The target is the abasic site processing protein.

Target sequence: MCGRYYIDQEDTLSEIRQIIDAVNRRYQDSQVIKELRLGEISPGQIVPAVRLRRSEDSSVLIPELVRWGFKKPQGKGLLINARSETAAEKPTFRRPLRTARLLIPAHAFFEWRTDKRSNKKIKMKCYNPQSEMFYMAAIARQEPLSDPEDASDRVMRFVILTTQANESVQSIHDRMPLIIPGNHVRAFLEDESEAIRILSRPVDIMLSAVQVD

Starting nanobody, numbered sequentially along the chain: EVQLVESGGGLVQPGGSLRLSCAASGRGFSFLTMAWFRQAPGQEREFVAGILGGSGRTLYADSVRGRFTNSRDNSKNTLYLQMNSLRAEDTAVYYCAAVYLNLGSLKSDPKAYEYWGQGTLVTVSS

Backbone model:
């Protein structure tokens, strides 16, 4: 399952640069900005995300710092993904899906293809050849604070929504992140009914993959 | 935290030209997505022209394409709208709007903008 993705910090052209700059501005006076991670992203790290803030007169995209992974009970690691097919029904994900949807920007995600003959794991970088970046659908929750004085303990935690791999990814792995095309960004963030529809019938986005190890 | 102040409105004859300015305060001006909107009496606020943060790519409503030019000067933190070949239907209060994050194709929706100026009146009349 997707447990690694990539944000190219040298990118000056894509929407990810706008998001990184917006996060830096919003969090410039907070210690949590020091924990922002770019490059190759692992679970547990603090990363940029986008949510929506609605009011009577506005619907504004908000840059946010979030931590990857829900804590599992009894210190047993992190829950990092939710299957889009069942998230609306699972107790852990139902409320986050209803009230706390996010978009996670990325240039790529990584998956490991198992060579059936040797059992070796081959690291594959999956990216959108038609665009320099994409958005992964995610859901978030606030978790109980371990240390109220630690600003980084106050960020919401997220899991990436996954779906069945399409034809471009299925030779690598049977799951992929649910990717939200740009014209579905506001629908996914704004309206629970539209988000559920998008999860049930995702737009098919064909990716390219290259070996990188 | 971003403040926007429009200037340059006034009375002009049909076929004339006018240049609007929007002075912005705050950090990161070059990364703001900015737009001009206009509102005629009895009408809804209408997108006129926009400029994307970062890339600086410009967008125009069909009604002004070829007549209006949107540009910005990052050294002066100022957005400009050059309006040529003005028509009576261009009469409106013109507003400058900005937001740090406006992704995808929603640049024309006034609800997607967080910061607004007070407006400057443009009247096109003989």
């Amino acid at each position: 399952m997707c447990g690694r993705y990539y944000i190219d910090q040298e990118d000056t052209l894509s929407e990810i640069r706008q998001i990184i700059d917006a996060v830096n501005r919003r969090y410039q006076d907070s210690q949590v900005i020091k924990e922002l991670r770019l490059g190759e992203i692992s679970p547990g790290q603090i990363v940029p995300a986008v949510r929506l803030r609605r009011s009577e007169d506005s619907s504004v995209l908000i840059p946010e710092l979030v931590r990857w992974g829900f804590k599992k009970p009894q210190g047993k690691g992190l829950l990092i993904n939710a299957r889009s097919e069942t998230a609306a029904e699972k107790p852990t994900f139902r409320r986050p899906l209803r009230t706390a949807r996010l978009l996670i920007p990325a240039h790529a995600f990584f998956e490991w293809r198992t060579d059936k003959r040797s059992n070796k794991k081959i690291k594959m970088k999956c990216y959108n050849p038609q665009s320099e970046m994409f958005y992964m659908a995610a859901i978030a929750r606030q978790e109980p604070l371990s240390d109220p004085e630690d600003a980084s303990d106050r960020v919401m935690r997220f899991v990436i929504l996954t779906t069945q791999a399409n034809e471009s990814v299925q030779s690598i792995h049977d799951r992929m992140p649910l990717i939200i095309p740009g014209n579905h960004v506001r629908a996914f963030l704004e309206d629970e009914s539209e988000a559920i529809r998008i999860l049930s019938r995702p737009v098919d986005i064909m990716l390219s993959a290259v070996q990188v190890d | 935290e971003v403040q926007l102040v429009e200037s340059g409105g006034g009375l002009v004859q049909p076929g004339g030209s006018l240049r609007l300015s929007c002075a912005a305060s705050g950090r990161g001006f070059s990364f703001l997505t900015m737009a001009w909107f206009r509102q005629a009496p009895g009408q809804e606020r209408e997108f006129v022209a926009g400029i994307l943060g970062g890339s600086g790519r410009t967008l125009y409503a069909d009604s002004v394409r070829g007549r209006f030019t949107n540009s910005r000067d990052n050294s002066k933190n100022t957005l400009y709208l050059q309006m040529n070949s003005l028509r009576a239907e261009d009469t409106a209060v013109y507003y400058c709007a900005a937001v740090y994050l406006n992704l995808g194709s929603l640049k024309s929706d006034p609800k997607a903008y967080e910061y607004w100026g007070q407006g400057t009146l443009v009247t096109v009349s003989s």

All structures and effects on binding described here are computed rather than measured.

## Variant 1

L101Y+L103Y, in the binder's CDR3, is predicted to impair binding severely. Both leucines originally rest against target I19, V50 and L61, whereas the variant cannot be placed reliably. This hydrophobic patch may not accommodate two larger, more polar side chains. The starting design remains the parent.

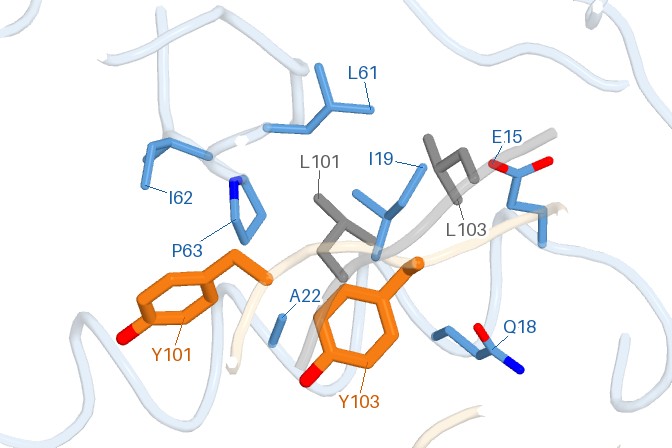
L101Y+L103Y near target I19, L61 and P63, with old side chains gray, new ones orange and target residues blue. These views use one predicted model apiece and draw its polar contacts as dashes; the text goes by what most predictions agree on, which may be fewer bonds.

## Variant 2

With R27Q+N102L+K111W, predicted affinity falls sharply. In the parent, binder R27 and K111 make backbone hydrogen bonds with target R25 and S59, respectively, while binder N102 only grazes the surface. The variant has no dependable binding geometry, so the cause is unresolved.

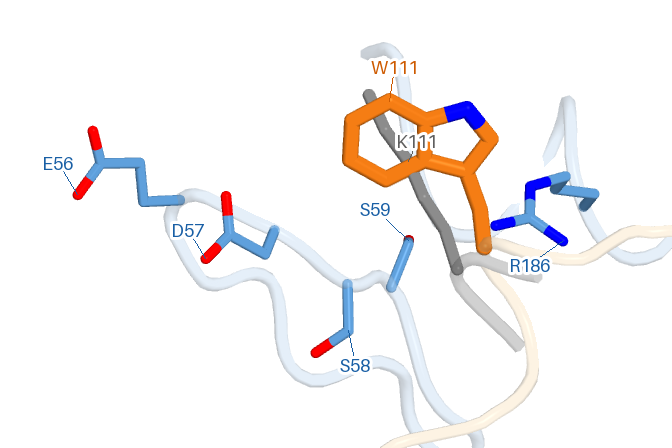
K111W beside target D57, S58, S59 and R186.

## Variant 3

G28D+A112S is predicted to improve binding and becomes the parent. Binder D28 lies against target R25, where glycine had no stable contact, and binder S112 turns alanine's marginal contact with target R186 into a hydrogen bond. An acid and a hydroxyl both suit arginine, so either change could contribute.

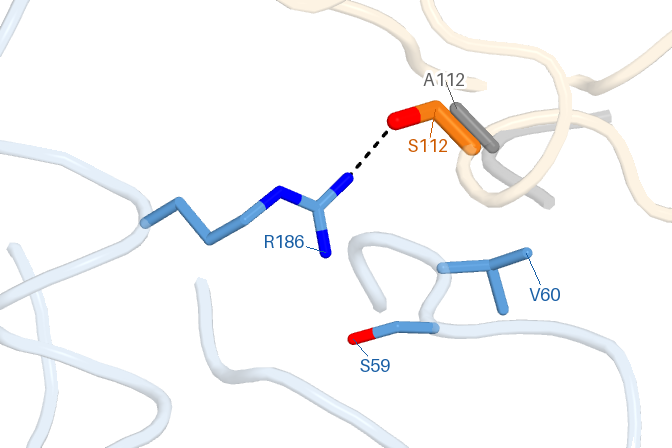
A112S with target S59, V60 and R186.

## Variant 4

R27Y+F31P, in CDR1, comes out behind in the prediction. Binder position 27 loses only a faint contact with target Q28, but proline at 31 hardly reaches target R25, against which phenylalanine packed. Losing that packing, or constraining the loop with proline, may be responsible.

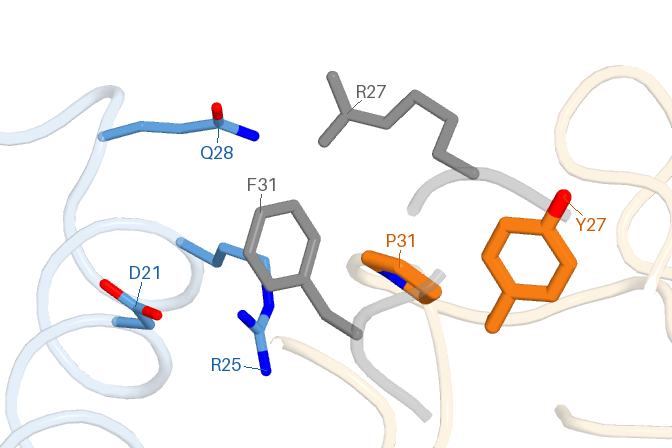
R27Y+F31P near target D21, R25 and Q28.

## Variant 5

Predicted affinity decreases greatly with T33H+L103I. Binder H33 gains a hydrogen bond to target Q18, while binder I103 keeps target L61 but trades E15 and I19 for V50, Y135 and V185. Elsewhere, binder L106 loses its packing and D109 its salt bridge to target R186, suggesting an unfavorable shift of CDR3.

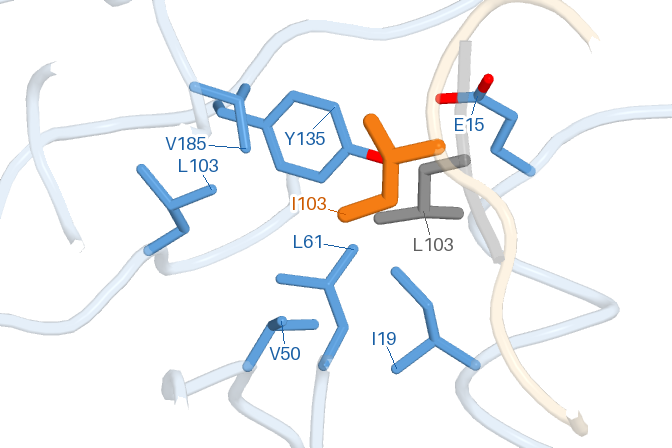
L103I among target E15, I19, V50, L61, Y135 and V185.

## Variant 6

D28G+F31S+Y113F is predicted to diminish binding. Binder positions 28 and 31 both stop packing against target R25, although S31 hydrogen-bonds to it, and position 113 stays peripheral. Reduced coverage of that arginine may matter, as may the loss of binder D109's salt bridge to target R186.

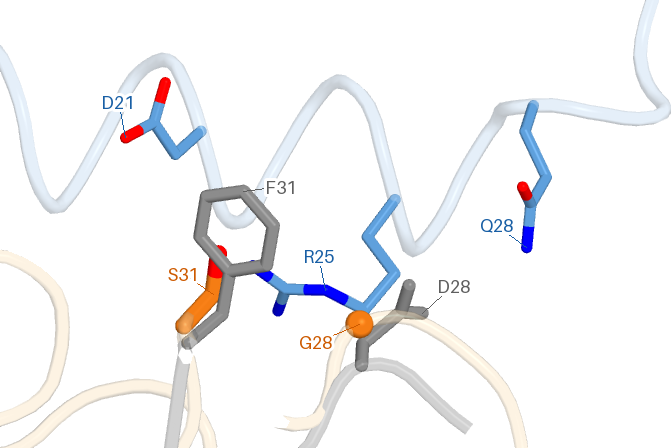
D28G+F31S alongside target D21, R25 and Q28.

## Variant 7

For R27A+Y113D, predicted affinity falls steeply. No reliable complex emerges, although binder R27 only brushed target Q28, and binder Y113 target S58 and V60. Such light contacts do not explain the result; an effect on the nanobody's own loop structure is possible.

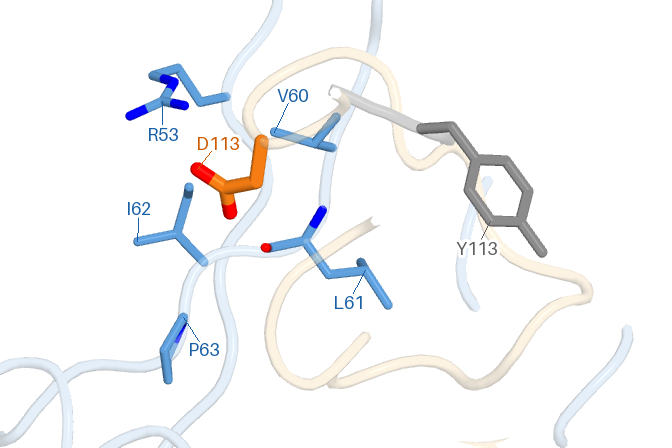
Y113D superimposed on the parent's pose, near target R53, V60 and L61.

## Variant 8

T33S+L106P+S112D is predicted to impair binding. Binder position 33 stays out of contact, and proline gives up L106's packing against target L61 and R186. Binder D112 replaces serine's hydrogen bond to target R186 with a salt bridge, but binder D109 loses its own, so the new acid may merely displace an existing partner.

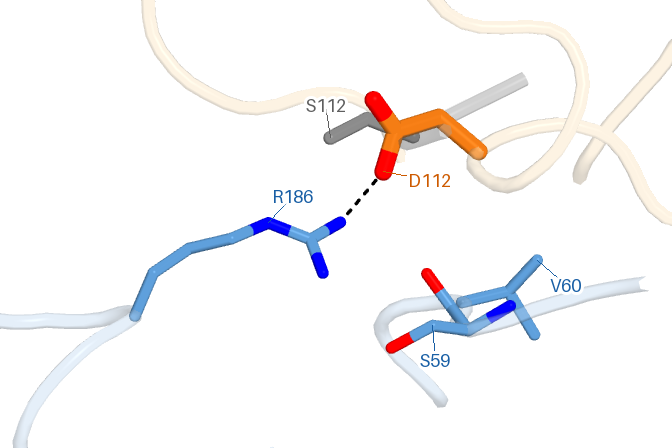
S112D next to target S59, V60 and R186.

## Variant 9

Predicted affinity rises with F31D+L52F+K107Y, and all three changes pass into the new parent. Binder D31 preserves the packing against target R25 and adds a salt bridge. In CDR2, F52 settles against target Q18, which leucine scarcely reached, while binder Y107 makes no lasting contact. Binder S105 also gains packing and a hydrogen bond at target G182. Charge pairing and the broader aromatic surface are plausible contributors, though neither is isolated.

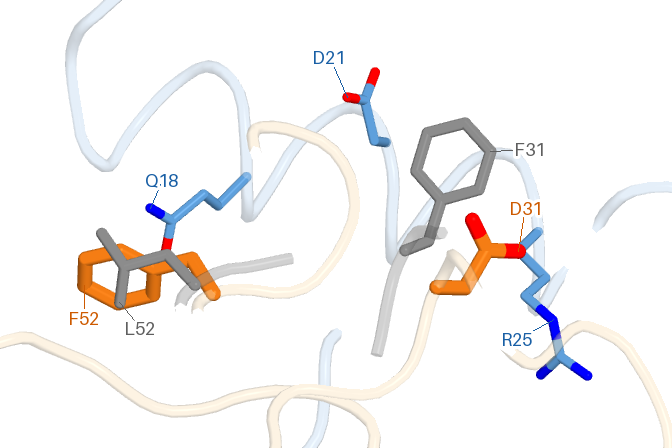
F31D+L52F with target Q18, D21 and R25.

## Variant 10

S105K+L106R comes out far behind in the prediction. In the parent, binder S105 hydrogen-bonds to the backbone of target G182 and binder L106 leans on target L61; the variant finds no convincing placement. Two long, positive side chains probably fit poorly beside that leucine and target R186.

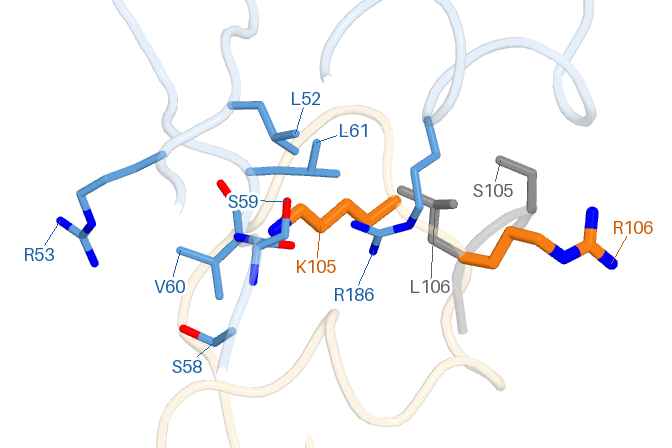
S105K+L106R overlaid on the parent's pose, near target R53, L61 and R186.

## Variant 11

S105N+S112R+Y113L is predicted to diminish binding greatly. Binder N105 loses hold of target G182, and binder L113 loses tyrosine's faint contacts. At binder position 112, arginine replaces the hydrogen bond to target R186 with a close approach of like charges, which is probably repulsive. Packing by binder D31 and F52 also disappears.

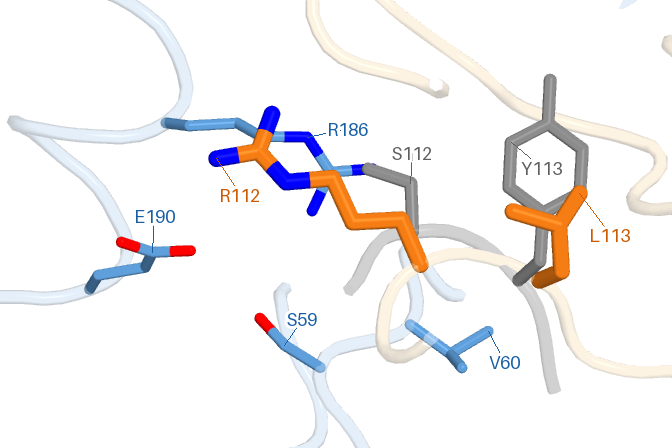
S112R+Y113L beside target S59, V60, R186 and E190.

## Variant 12

With D28T+K111S, predicted affinity decreases. Binder T28 no longer rests on target R25, and neither does binder Y100. Binder S111 keeps the backbone hydrogen bond to target S59 but lacks lysine's salt bridge to target E190, and binder S112 releases target R186. The cost cannot be divided between the two changes.

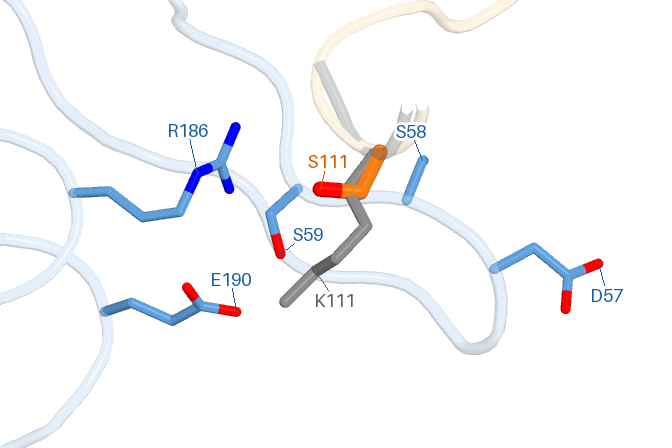
K111S near target S59, R186 and E190.

## Variant 13

Predicted affinity falls with S105A+Y113S. Binder A105 still touches target G182 but has no hydroxyl to bond to its backbone. Binder S113, like the tyrosine, only skims target S58 and V60. The missing hydrogen bond is a plausible cause, although the tyrosine ring might also support the loop.

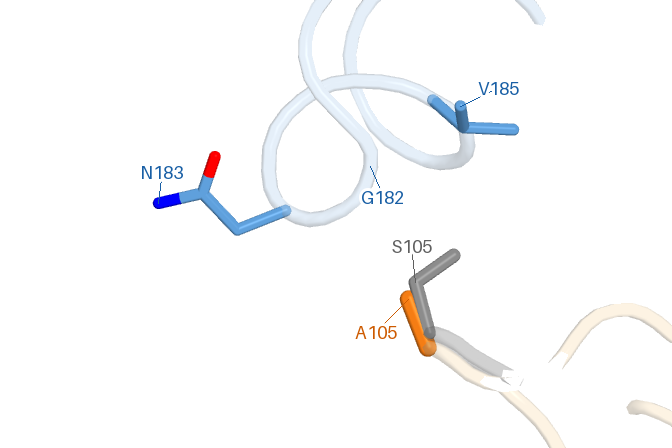
S105A with target G182, N183 and V185.

## Variant 14

D28G+S112F+Y113F is predicted to impair binding severely. Binder G28 largely withdraws from target R25, and binder F113 remains marginal. Binder F112 packs against target L52, S59 and R186 but forfeits serine's hydrogen bond. The extra bulk may reposition CDR3, since binder S105 also stops packing against target G182.

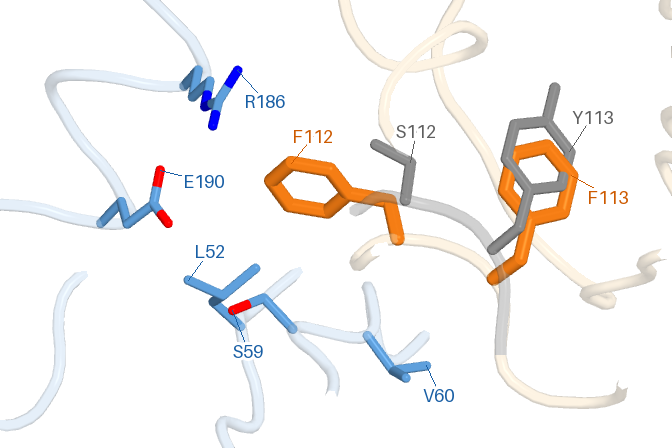
S112F+Y113F among target L52, S59, V60 and R186.

## Variant 15

R57H+L101S+G104R brings a large decrease in predicted affinity. Binder position 57 stays clear of the target, and R104 retains glycine's backbone hydrogen bond to target E15. Binder L101 had spanned target Q18, I19, V50, L61 and P63, whereas serine reaches only P63. Emptying this hydrophobic site is the likeliest explanation.

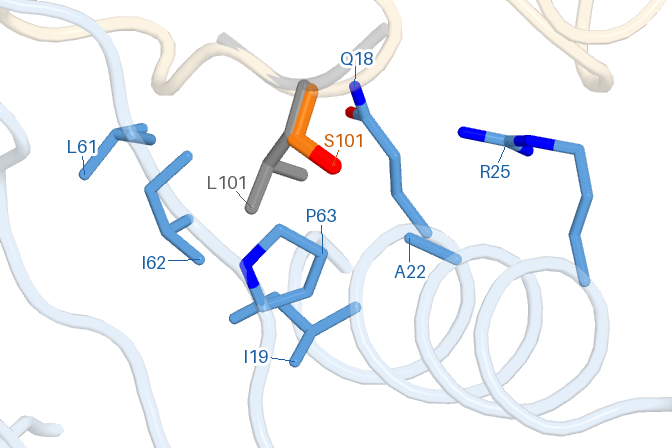
L101S near target Q18, I19, L61 and P63.

## Variant 16

L103F+G104R+K111L leaves predicted affinity about the same, and the parent is retained. Binder F103 keeps leucine's contacts and adds target I19, V50 and V185. The backbone hydrogen bonds at binder positions 104 and 111 survive, but the salt bridge to target E190 is lost, as is binder S112's bond to target R186. Wider packing may offset these polar losses. That G104R is tolerated here also points toward L101S as the problem in variant 15.

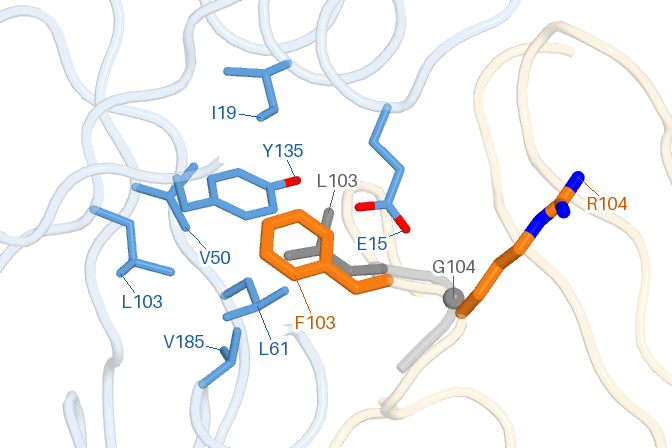
L103F+G104R with target E15, I19, V50, L61, Y135 and V185.

## Variant 17

D28N+N102L comes out behind in the prediction. Binder N28 still lies against target R25, and position 102 remains barely engaged, so their contacts explain little. Removing a negative charge beside the arginine may contribute, as may binder F52's lost packing against target Q18.

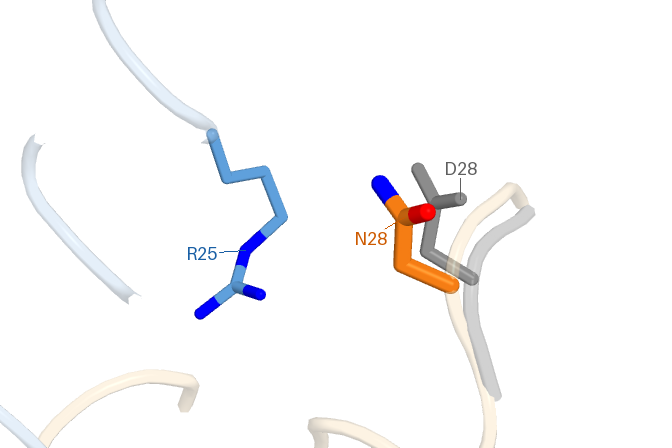
D28N beside target R25.

## Variant 18

Predicted affinity falls sharply with F52L+R57K+Y113K. Returning binder position 52 to leucine removes its contact with target Q18, while positions 57 and 113 have little or no contact before or after. Binder D31 also stops packing against target R25, and binder S105 loses its hydrogen bond to target G182, suggesting a broader disturbance.

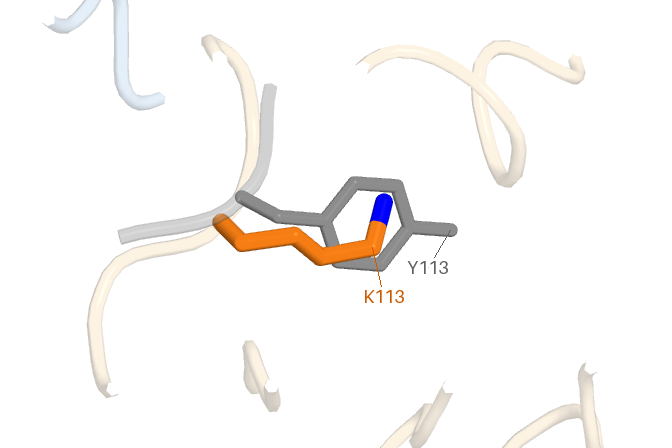
Y113K, with no target residue near enough to be shown.

## Final design and target preferences

The best design is variant 9, which carries G28D+F31D+L52F+K107Y+A112S and comes out far ahead of the starting nanobody in the prediction, with a confidently modelled interface.

Final sequence: EVQLVESGGGLVQPGGSLRLSCAASGRDFSDLTMAWFRQAPGQEREFVAGIFGGSGRTLYADSVRGRFTNSRDNSKNTLYLQMNSLRAEDTAVYYCAAVYLNLGSLYSDPKSYEYWGQGTLVTVSS

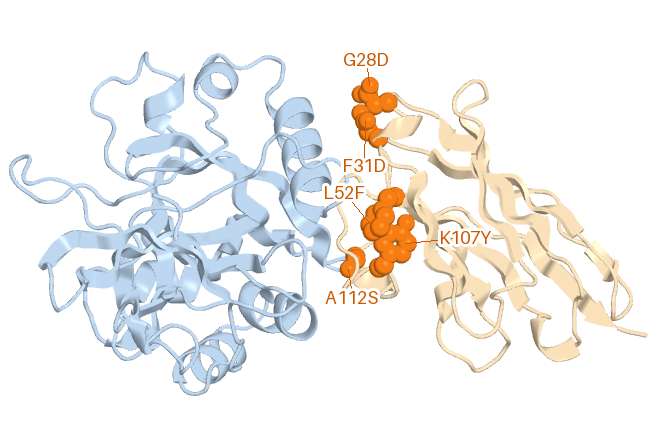
The final complex, with the target pale blue, the binder pale orange and side chains that differ from the start as orange spheres.

Because every variant combines changes, preferences at single positions are inferences. The predictions favor a hydrophobic CDR3 center, with binder L101, L103 and L106 covering the patch around target L61. Leucine is preferred at 101, while 103 appears to accept phenylalanine too.

Around this center, they favor aspartates at binder positions 28 and 31 facing target R25, and an aromatic ring at binder position 52 against target Q18. Small hydroxyl-bearing side chains suit binder positions 105 and 112, which hydrogen-bond to target G182 and R186. Binder D109, K111 and E114 form salt bridges with target R186, E190 and R53, respectively, although only K111 is varied and its bridge may be dispensable.

The predictions argue against serine at binder position 101, paired tyrosines at 101 and 103, positive charges at 105 and 106 together, bulky residues at 112, and proline at 31 or 106. They also favor keeping binder R27 and Y113: despite their sparse contacts, every variant that replaces either has lower predicted affinity.